# Mutations in a minibinder against a Tenacibaculum IPExxxVDY family protein

Target, an IPExxxVDY family protein from Tenacibaculum: MVTYTLNINELSINDYTLIGVQTVLDEYKLAYLLNKNLGTKFSKAVYNLDFTEKNHTFLYAVYEYKDTALGYDWFLITNTYRPTDKTEITTIFNKNNVVKYLVPEKKRIDYFLKIESGFDTEQIVKTIEKINKIPQIITSYEVEVESLKSKDFLIF

Starting binder, 90 residues: DNIMDQALDLYEKLPPSDKEKLLELMIQLSELFSLKARINAMAAAIKASSSSSAAAALKEEKYDLKKEYRKESFAVRQRIEEFMEEIEAQ

A model of the two together, with the target as the first chain:
Amino acid sequence: MVTYTLNINELSINDYTLIGVQTVLDEYKLAYLLNKNLGTKFSKAVYNLDFTEKNHTFLYAVYEYKDTALGYDWFLITNTYRPTDKTEITTIFNKNNVVKYLVPEKKRIDYFLKIESGFDTEQIVKTIEKINKIPQIITSYEVEVESLKSKDFLIF
Amino acid sequence: DNIMDQALDLYEKLPPSDKEKLLELMIQLSELFSLKARINAMAAAIKASSSSSAAAALKEEKYDLKKEYRKESFAVRQRIEEFMEEIEAQ
């Protein structure tokens, strides 16, 4: 059996660090606590990350912060879409079981923290340590982007 | 080995009809890498910008390019997967 490979990892834009955050906080409260504890200045972006499937648009909230001193762009992205339209709920989703994940292989992650153009190891460790000290955070950890099946959904 | 080198190696081993399909994929890959280079150039332009309003406009344009790249990258990945399955089934 002849096997051939084409290395599609080269198609990725892998110029960022990705940190997964597990928490029950909503995005506004998480952004506030990150600003307080990390010294960031996250604010709601003028856009959402949007996808259309089967004539329905799914929106994922984005908060952003430009660190002009160090030249990094930070993004806080929700991993979940929950419908607010009752028509959408009864048509696409079941009332009792309706969440559409941005990255379905990482359902335990509630939010992604994306940092362009990527942190070095020391910066990642310090950032995760600061996040994990916030009492309302269950955990946070670095996500290996190359291992994600849904990595294209994080191009924005 | 980069994906274009891998594609050239594969090309040498395929029958003519599969070679034609692979060439179409290689054209799509080349266009995709050109778009990626444009995105990288836009990032450099944003870094060099001296005006916050100019930077904001450039960031919106970069977002649109990245959104286009996301769509095209996804389509090309799917075509590559389908193509590789077809040639392995033969």

All structures and outcomes described here were computed predictions, not measurements.

## F33K, K59R and Y63H

Changing F to K at position 33, K to R at position 59 and Y to H at position 63 left predicted binding about the same. On binder helix 2, F33 had packed against target E10 and L11, whereas K33 formed a salt bridge with E10. On helix 3, R59 paired with target D73, and H63 stayed against target Y47 and F156 but lacked the tyrosine's hydrogen bond to the target N48 backbone. Gains and losses may have cancelled, and the starting design remained the running best.

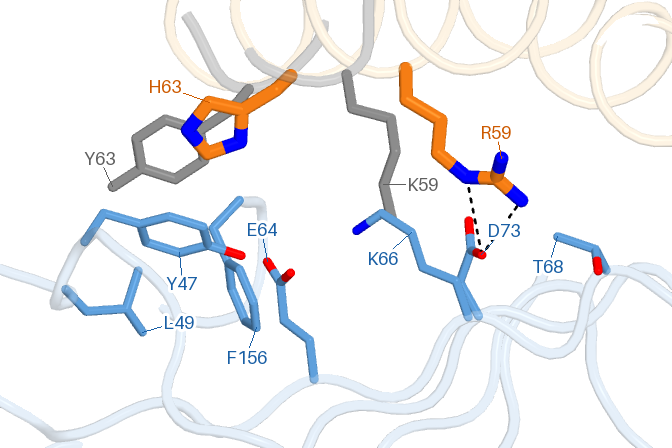
Y63H and K59R near target Y47, D73 and F156, with old side chains gray, new ones orange and target residues blue. The close-ups each come from a single predicted structure, whose polar contacts are dashed; some don't hold up in repeat predictions, and the text doesn't count them.

## I3L, F33D and K59R

With I to L at position 3, F to D at position 33 and K to R at position 59, predicted engagement weakened. Binder I3, on helix 1, had rested on target L6, N7, I8 and E10. The mutant could not be placed reliably, so its contacts were unknown. Repulsion between binder D33 and target E10 was one possible cause.

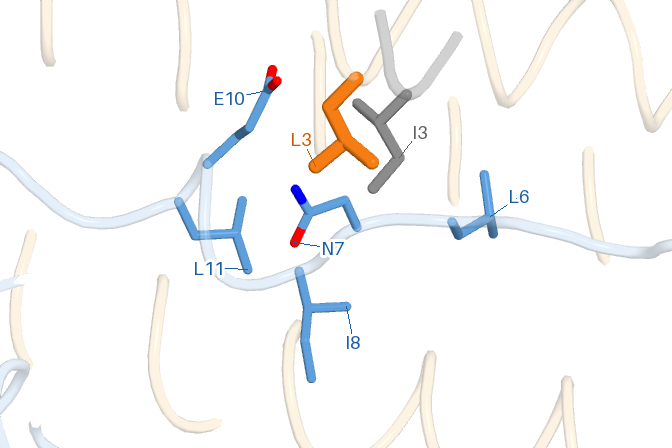
I3L beside target L6, N7, I8 and E10.

## L32F and K67V

The mutant carrying L to F at position 32 and K to V at position 67 was predicted to bind more weakly than the running best. Binder L32 had touched target L11, and binder K67 had formed a salt bridge with target D50. Valine cannot make that pair, and phenylalanine may have crowded L11, but no dependable pose emerged to support either explanation.

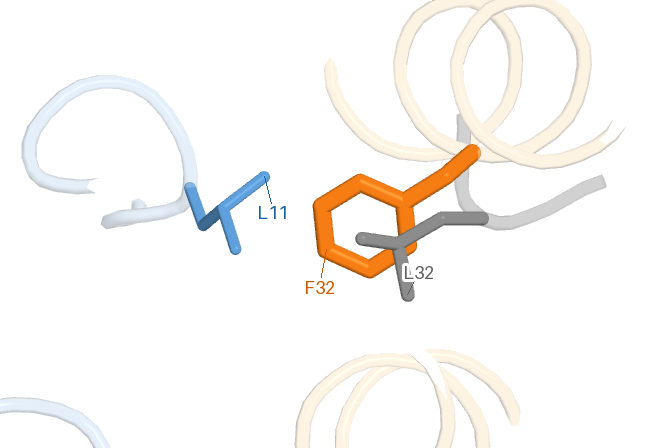
L32F beside target L11.

## A7K, L29F and Y63E

Changing A to K at position 7, L to F at position 29 and Y to E at position 63 made predicted binding worse. Binder A7 and L29 had only grazed target L6 and L11, respectively. The new pose was uncertain, but glutamate plausibly suited the aromatic target residues Y47 and F156 poorly, and could have been repelled by target D50.

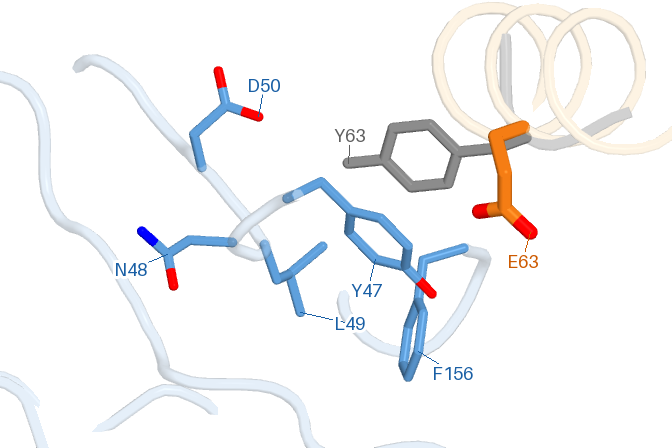
Y63E, laid onto the earlier design's pose, near target Y47, D50 and F156.

## N40Y, K59R and Y63H

With N to Y at position 40, K to R at position 59 and Y to H at position 63, predicted engagement strengthened. Binder N40, on helix 2, had lacked a stable partner, whereas the larger Y40 reached target D15. Binder R59 again paired with target D73, and binder H63 lay against target Y47 and F156. The salt bridge from binder K67 to target D50 disappeared. Comparison with the first mutant suggested a benefit from adding Y40, keeping F33, or both. All three mutations were carried forward.

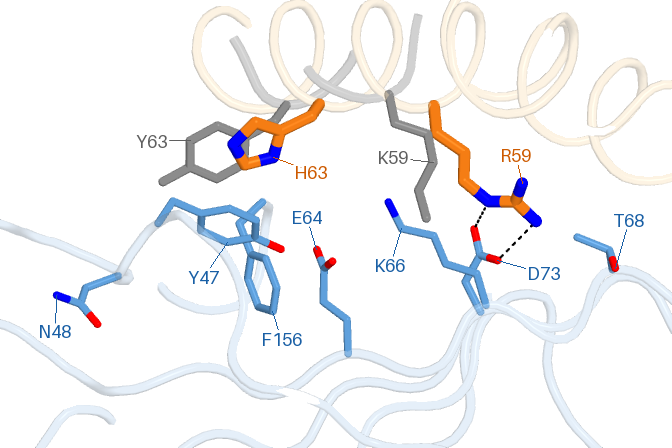
Y63H and K59R among target Y47, K66, D73 and F156.

## I80S and M84L

The mutant with I to S at position 80 and M to L at position 84 had weaker computed binding than the running best. Late in helix 3, binder I80 had covered target L6 and I8, but the small, polar serine scarcely reached I8. Binder L84 kept methionine's contacts with target Y4 and L6 and added T5. Reduced hydrophobic burial may have mattered in this background, although the two mutations were not separated.

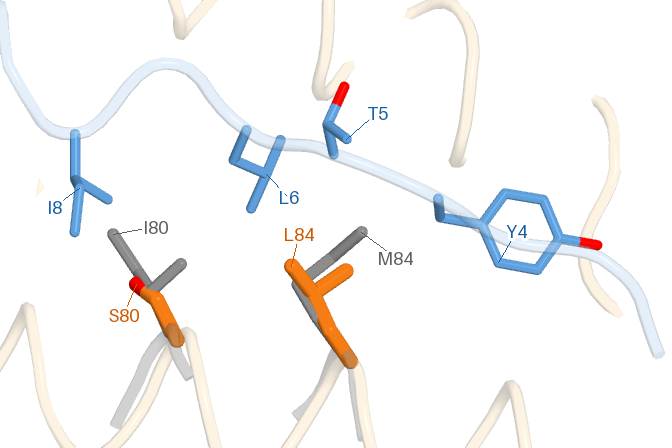
M84L and I80S along target Y4, T5, L6 and I8.

## F33M, R70K and F74L

Changing F to M at position 33, R to K at position 70 and F to L at position 74 lowered predicted binding. In the middle of helix 3, binder R70 had lain against target F51, D152 and I155. Lysine kept only the packing and backbone hydrogen bond with I155. Binder L74 lost target F153, and binder M33 lost target E10. Each replacement covered less of the target, so any could have contributed.

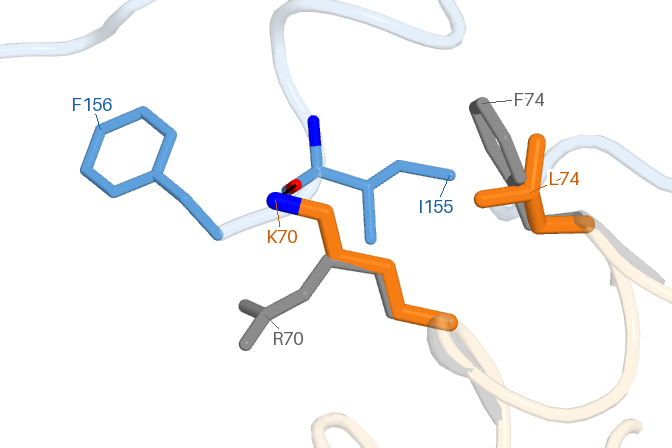
R70K and F74L with target I155 and F156, the old binder laid onto the new pose.

## L10M and F74I

With L to M at position 10 and F to I at position 74, predicted engagement held steady. On helix 1, binder M10 retained target Y4 and also reached L6. Binder I74 retained target F153 and added D152. Both sites appeared to tolerate these hydrophobic exchanges, but the added contacts brought no clear benefit and the mutant was not kept.

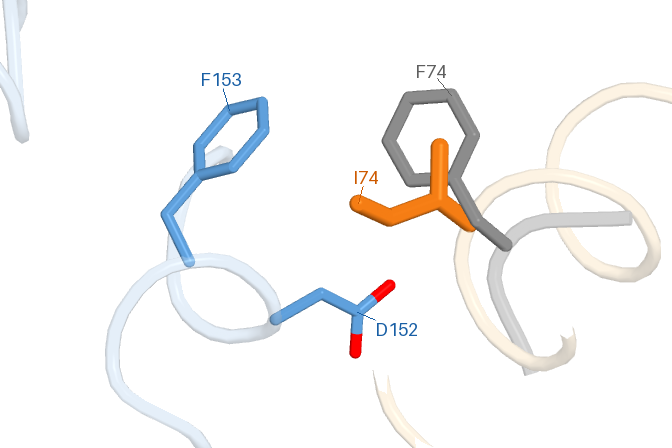
F74I beside target D152 and F153.

## L10V and R77K

The mutant bearing L to V at position 10 and R to K at position 77 was expected to bind less strongly than the running best. Binder V10 still touched target Y4. On helix 3, K77 preserved the salt bridge with target D152 but lost arginine's hydrogen bonds to target S12 and the I8 backbone. Charge alone may have been insufficient, since arginine can donate hydrogen bonds across a wider span than lysine.

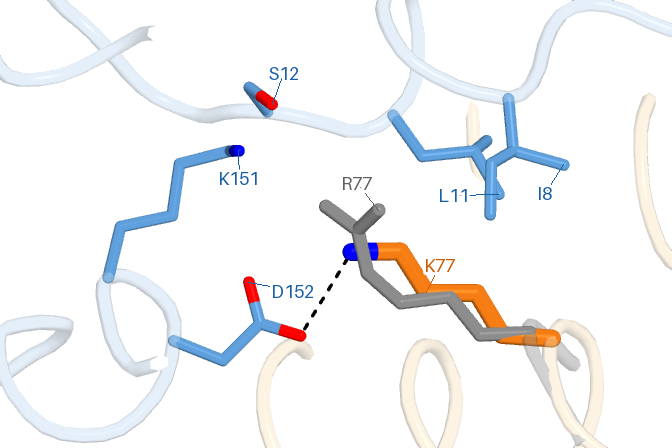
R77K among target I8, L11, S12 and D152.

## L32V and R70K

Changing L to V at position 32 and R to K at position 70 worsened modelled binding. The shorter binder V32 hardly reached target L11, and binder K70 only brushed target F51, D152, F153 and I155, without the backbone hydrogen bond. Both mutants containing K70 had thus fared worse, suggesting that arginine's flat guanidinium group suited this partly aromatic, partly acidic patch, although neither isolated the mutation.

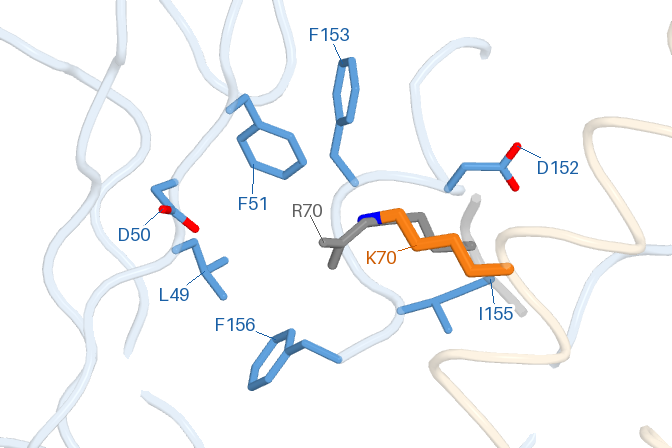
R70K near target F51, D152, F153 and I155.

## N2R, K36T and H63W

With N to R at position 2, K to T at position 36 and H to W at position 63, predicted engagement fell sharply. Binder K36, on helix 2, had hydrogen-bonded to the backbone of target E10 and S12, which threonine was presumably too short to reach. Despite its size, binder W63 made little contact with target Y47 and F156. Near the binder's N terminus, R2 gained target E10, while binder I3 and F33 lost their packing against it. Disruption at separate sites may have explained the large decline.

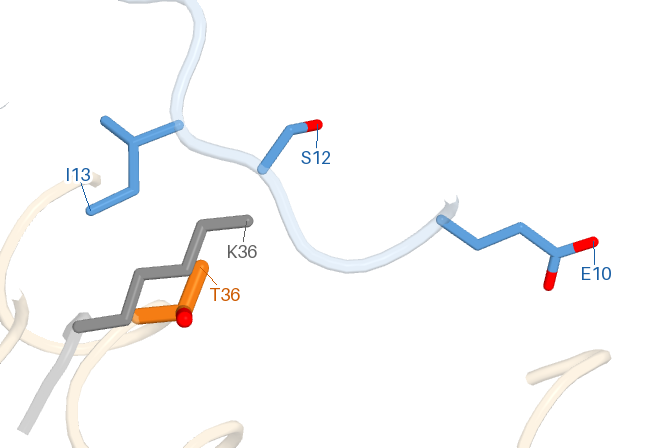
K36T beside target E10, S12 and I13.

## K13R, K47P and Y69R

The mutant with K to R at position 13, K to P at position 47 and Y to R at position 69 was predicted to bind far more weakly than the running best. Binder K13 had touched target Y4, and binder K47 target G71. Binder Y69 had nestled among target L11, I13 and I155, hydrogen-bonding to the L11 backbone. No reliable complex was obtained. Arginine may have brought charge into that hydrophobic cluster, and proline may have distorted helix 2.

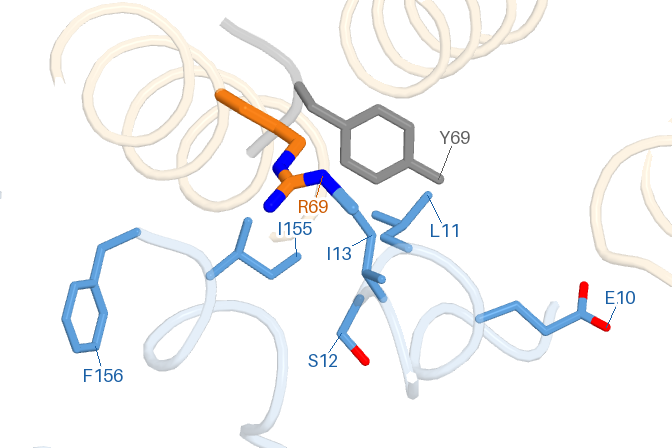
Y69R near target L11, I13 and I155.

## S73I and F74I

Changing S to I at position 73 and F to I at position 74 improved predicted binding. On helix 3, binder S73 had only skimmed target L11 and D152, whereas I73 packed against both. Binder I74 met target D152 as well as F153, and binder L29 gained target I8. Because I74 had earlier appeared in a neutral mutant, filling the space at position 73 was the likelier explanation, though it was not tested alone. Both mutations entered the running best.

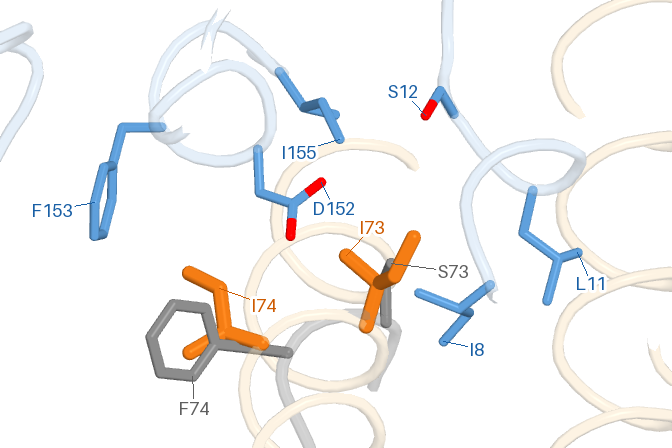
S73I and F74I near target L11, D152 and F153.

## F33I, Y40D and I80S

With F to I at position 33, Y to D at position 40 and I to S at position 80, predicted engagement stayed about level. Binder D40 lost all of tyrosine's contacts, which by then spanned target I13, N14 and D15. Binder I33 scarcely met target L11, and binder S80 kept target I8 but not L6. The salt bridge from binder K67 to target D50 returned, yet the contacts did not fully explain why these losses were tolerated. The running best was unchanged.

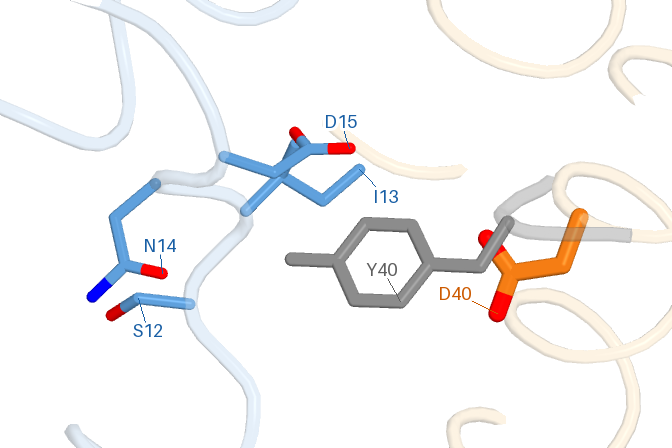
Y40D beside target I13, N14 and D15.

## A43V and R70F

The mutant carrying A to V at position 43 and R to F at position 70 had much weaker computed binding than the running best. Binder V43, on helix 2, remained marginal to the interface. Binder F70 touched the same target residues as arginine, F51, D152, F153 and I155, but lacked both the charge and the hydrogen bond to the I155 backbone. Packing alone therefore seemed insufficient here, although an effect of V43 could not be excluded.

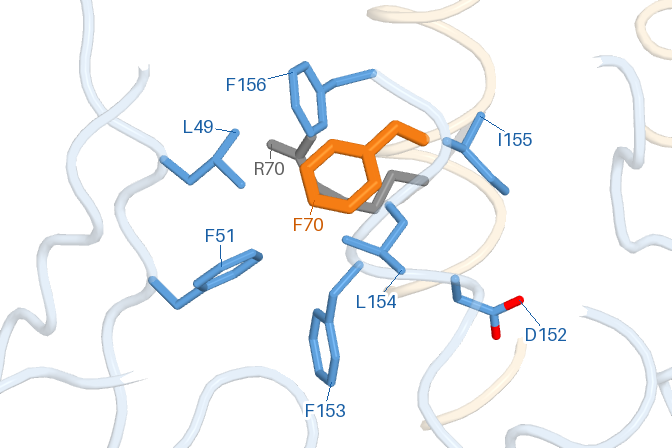
R70F among target F51, D152, F153 and I155.

## D1S and A56D

Changing D to S at position 1 and A to D at position 56 made predicted binding better. Binder position 1 had no lasting target contact before or after. On helix 3, A56 had also lacked a partner, but D56 formed a salt bridge with target K66, and binder K47 regained contact with target G71. The new charge pair was the most plausible source of the gain, though not isolated. Both mutations were carried forward.

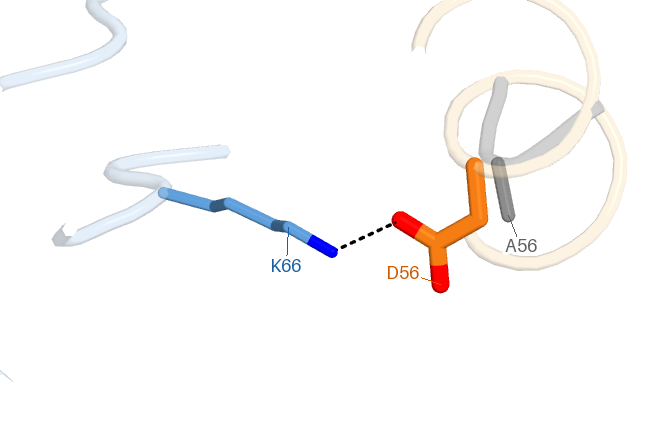
A56D beside target K66.

## K13E, K36R and K71E

With K to E at position 13, K to R at position 36 and K to E at position 71, predicted engagement was essentially unchanged. Binder E13 still lay against target Y4 despite the charge reversal, and binder position 71 stayed out of contact. Binder R36 preserved the hydrogen bonds to the backbone of target E10 and S12, suggesting that either long, basic side chain could serve. These mutations were not retained.

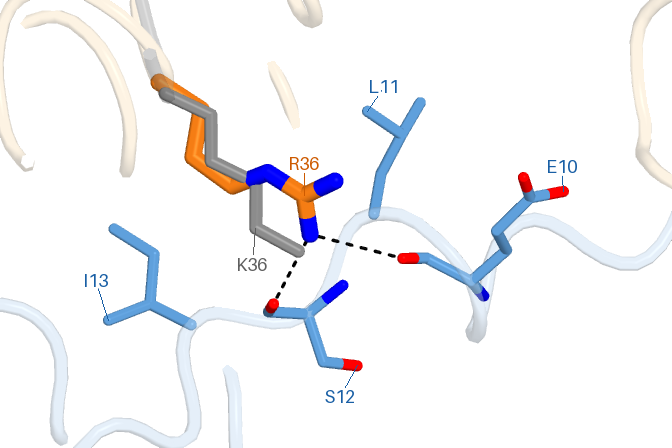
K36R along target E10, L11, S12 and I13.

## L29Y and L32K

The mutant with L to Y at position 29 and L to K at position 32 was predicted to bind far more weakly than the running best. These helix 2 leucines had contacted target I8 and L11, respectively. The binder shifted on the target: Y29 hydrogen-bonded to target D152, K32 found no steady partner, and I3 left target L6, N7 and I8. Added bulk and charge probably disturbed the hydrophobic surface that held this target segment.

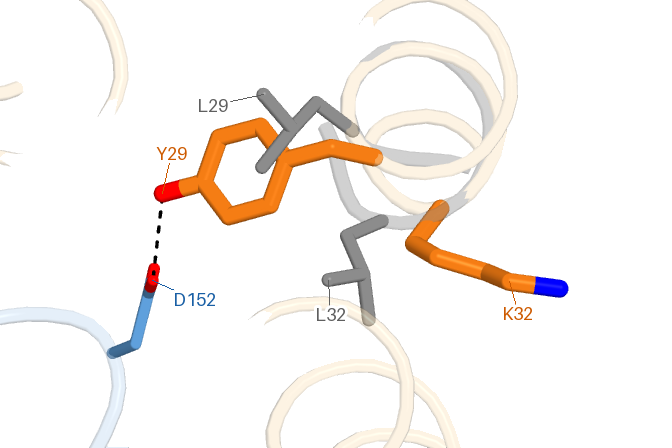
L29Y and L32K with target D152, the old binder laid onto the new pose.

## The best design and what the predictions favored

The best design combined D1S, N40Y, A56D, K59R, Y63H, S73I and F74I. It was predicted to bind far better than the starting design, with a confidently modelled interface.

Final binder: SNIMDQALDLYEKLPPSDKEKLLELMIQLSELFSLKARIYAMAAAIKASSSSSAADALREEKHDLKKEYRKEIIAVRQRIEEFMEEIEAQ

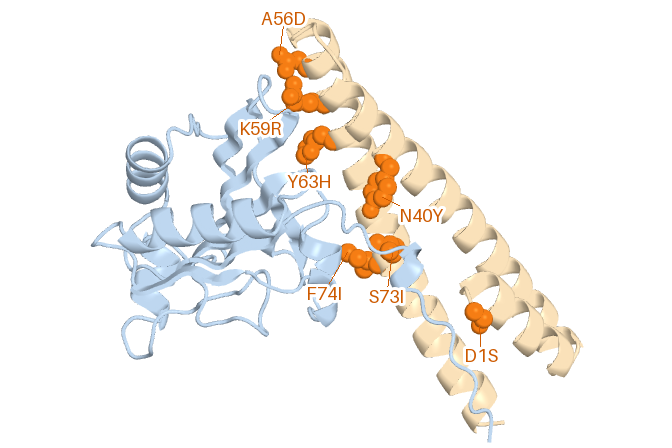
The whole final complex, with the target pale blue, the binder pale orange and side chains that differ from the start as orange spheres.

The predictions favored a hydrophobic surface for target Y4, L6, I8, L11 and I13, supplied by binder I3, L10, L29, L32, Y69, I73 and M84. They also favored side chains able to hydrogen-bond to the target backbone: lysine or arginine at binder position 36, tyrosine at 69 and arginine at 70. Complementary charges surrounded these contacts, with binder D56 facing target K66, binder R59 facing target D73, and binder R77 facing target D152. Histidine or tyrosine at binder position 63 suited target Y47 and F156.

Binder positions 13, 33, 40, 74 and 80 tolerated substitution in some combinations. Because mutations always came in groups, individual preferences remained inferences. With that limit, the predictions argued against replacing binder R70 or R77, shortening K36, placing charge at 32 or 69, putting an aromatic ring at 29, using glutamate or tryptophan at 63, or introducing proline into helix 2.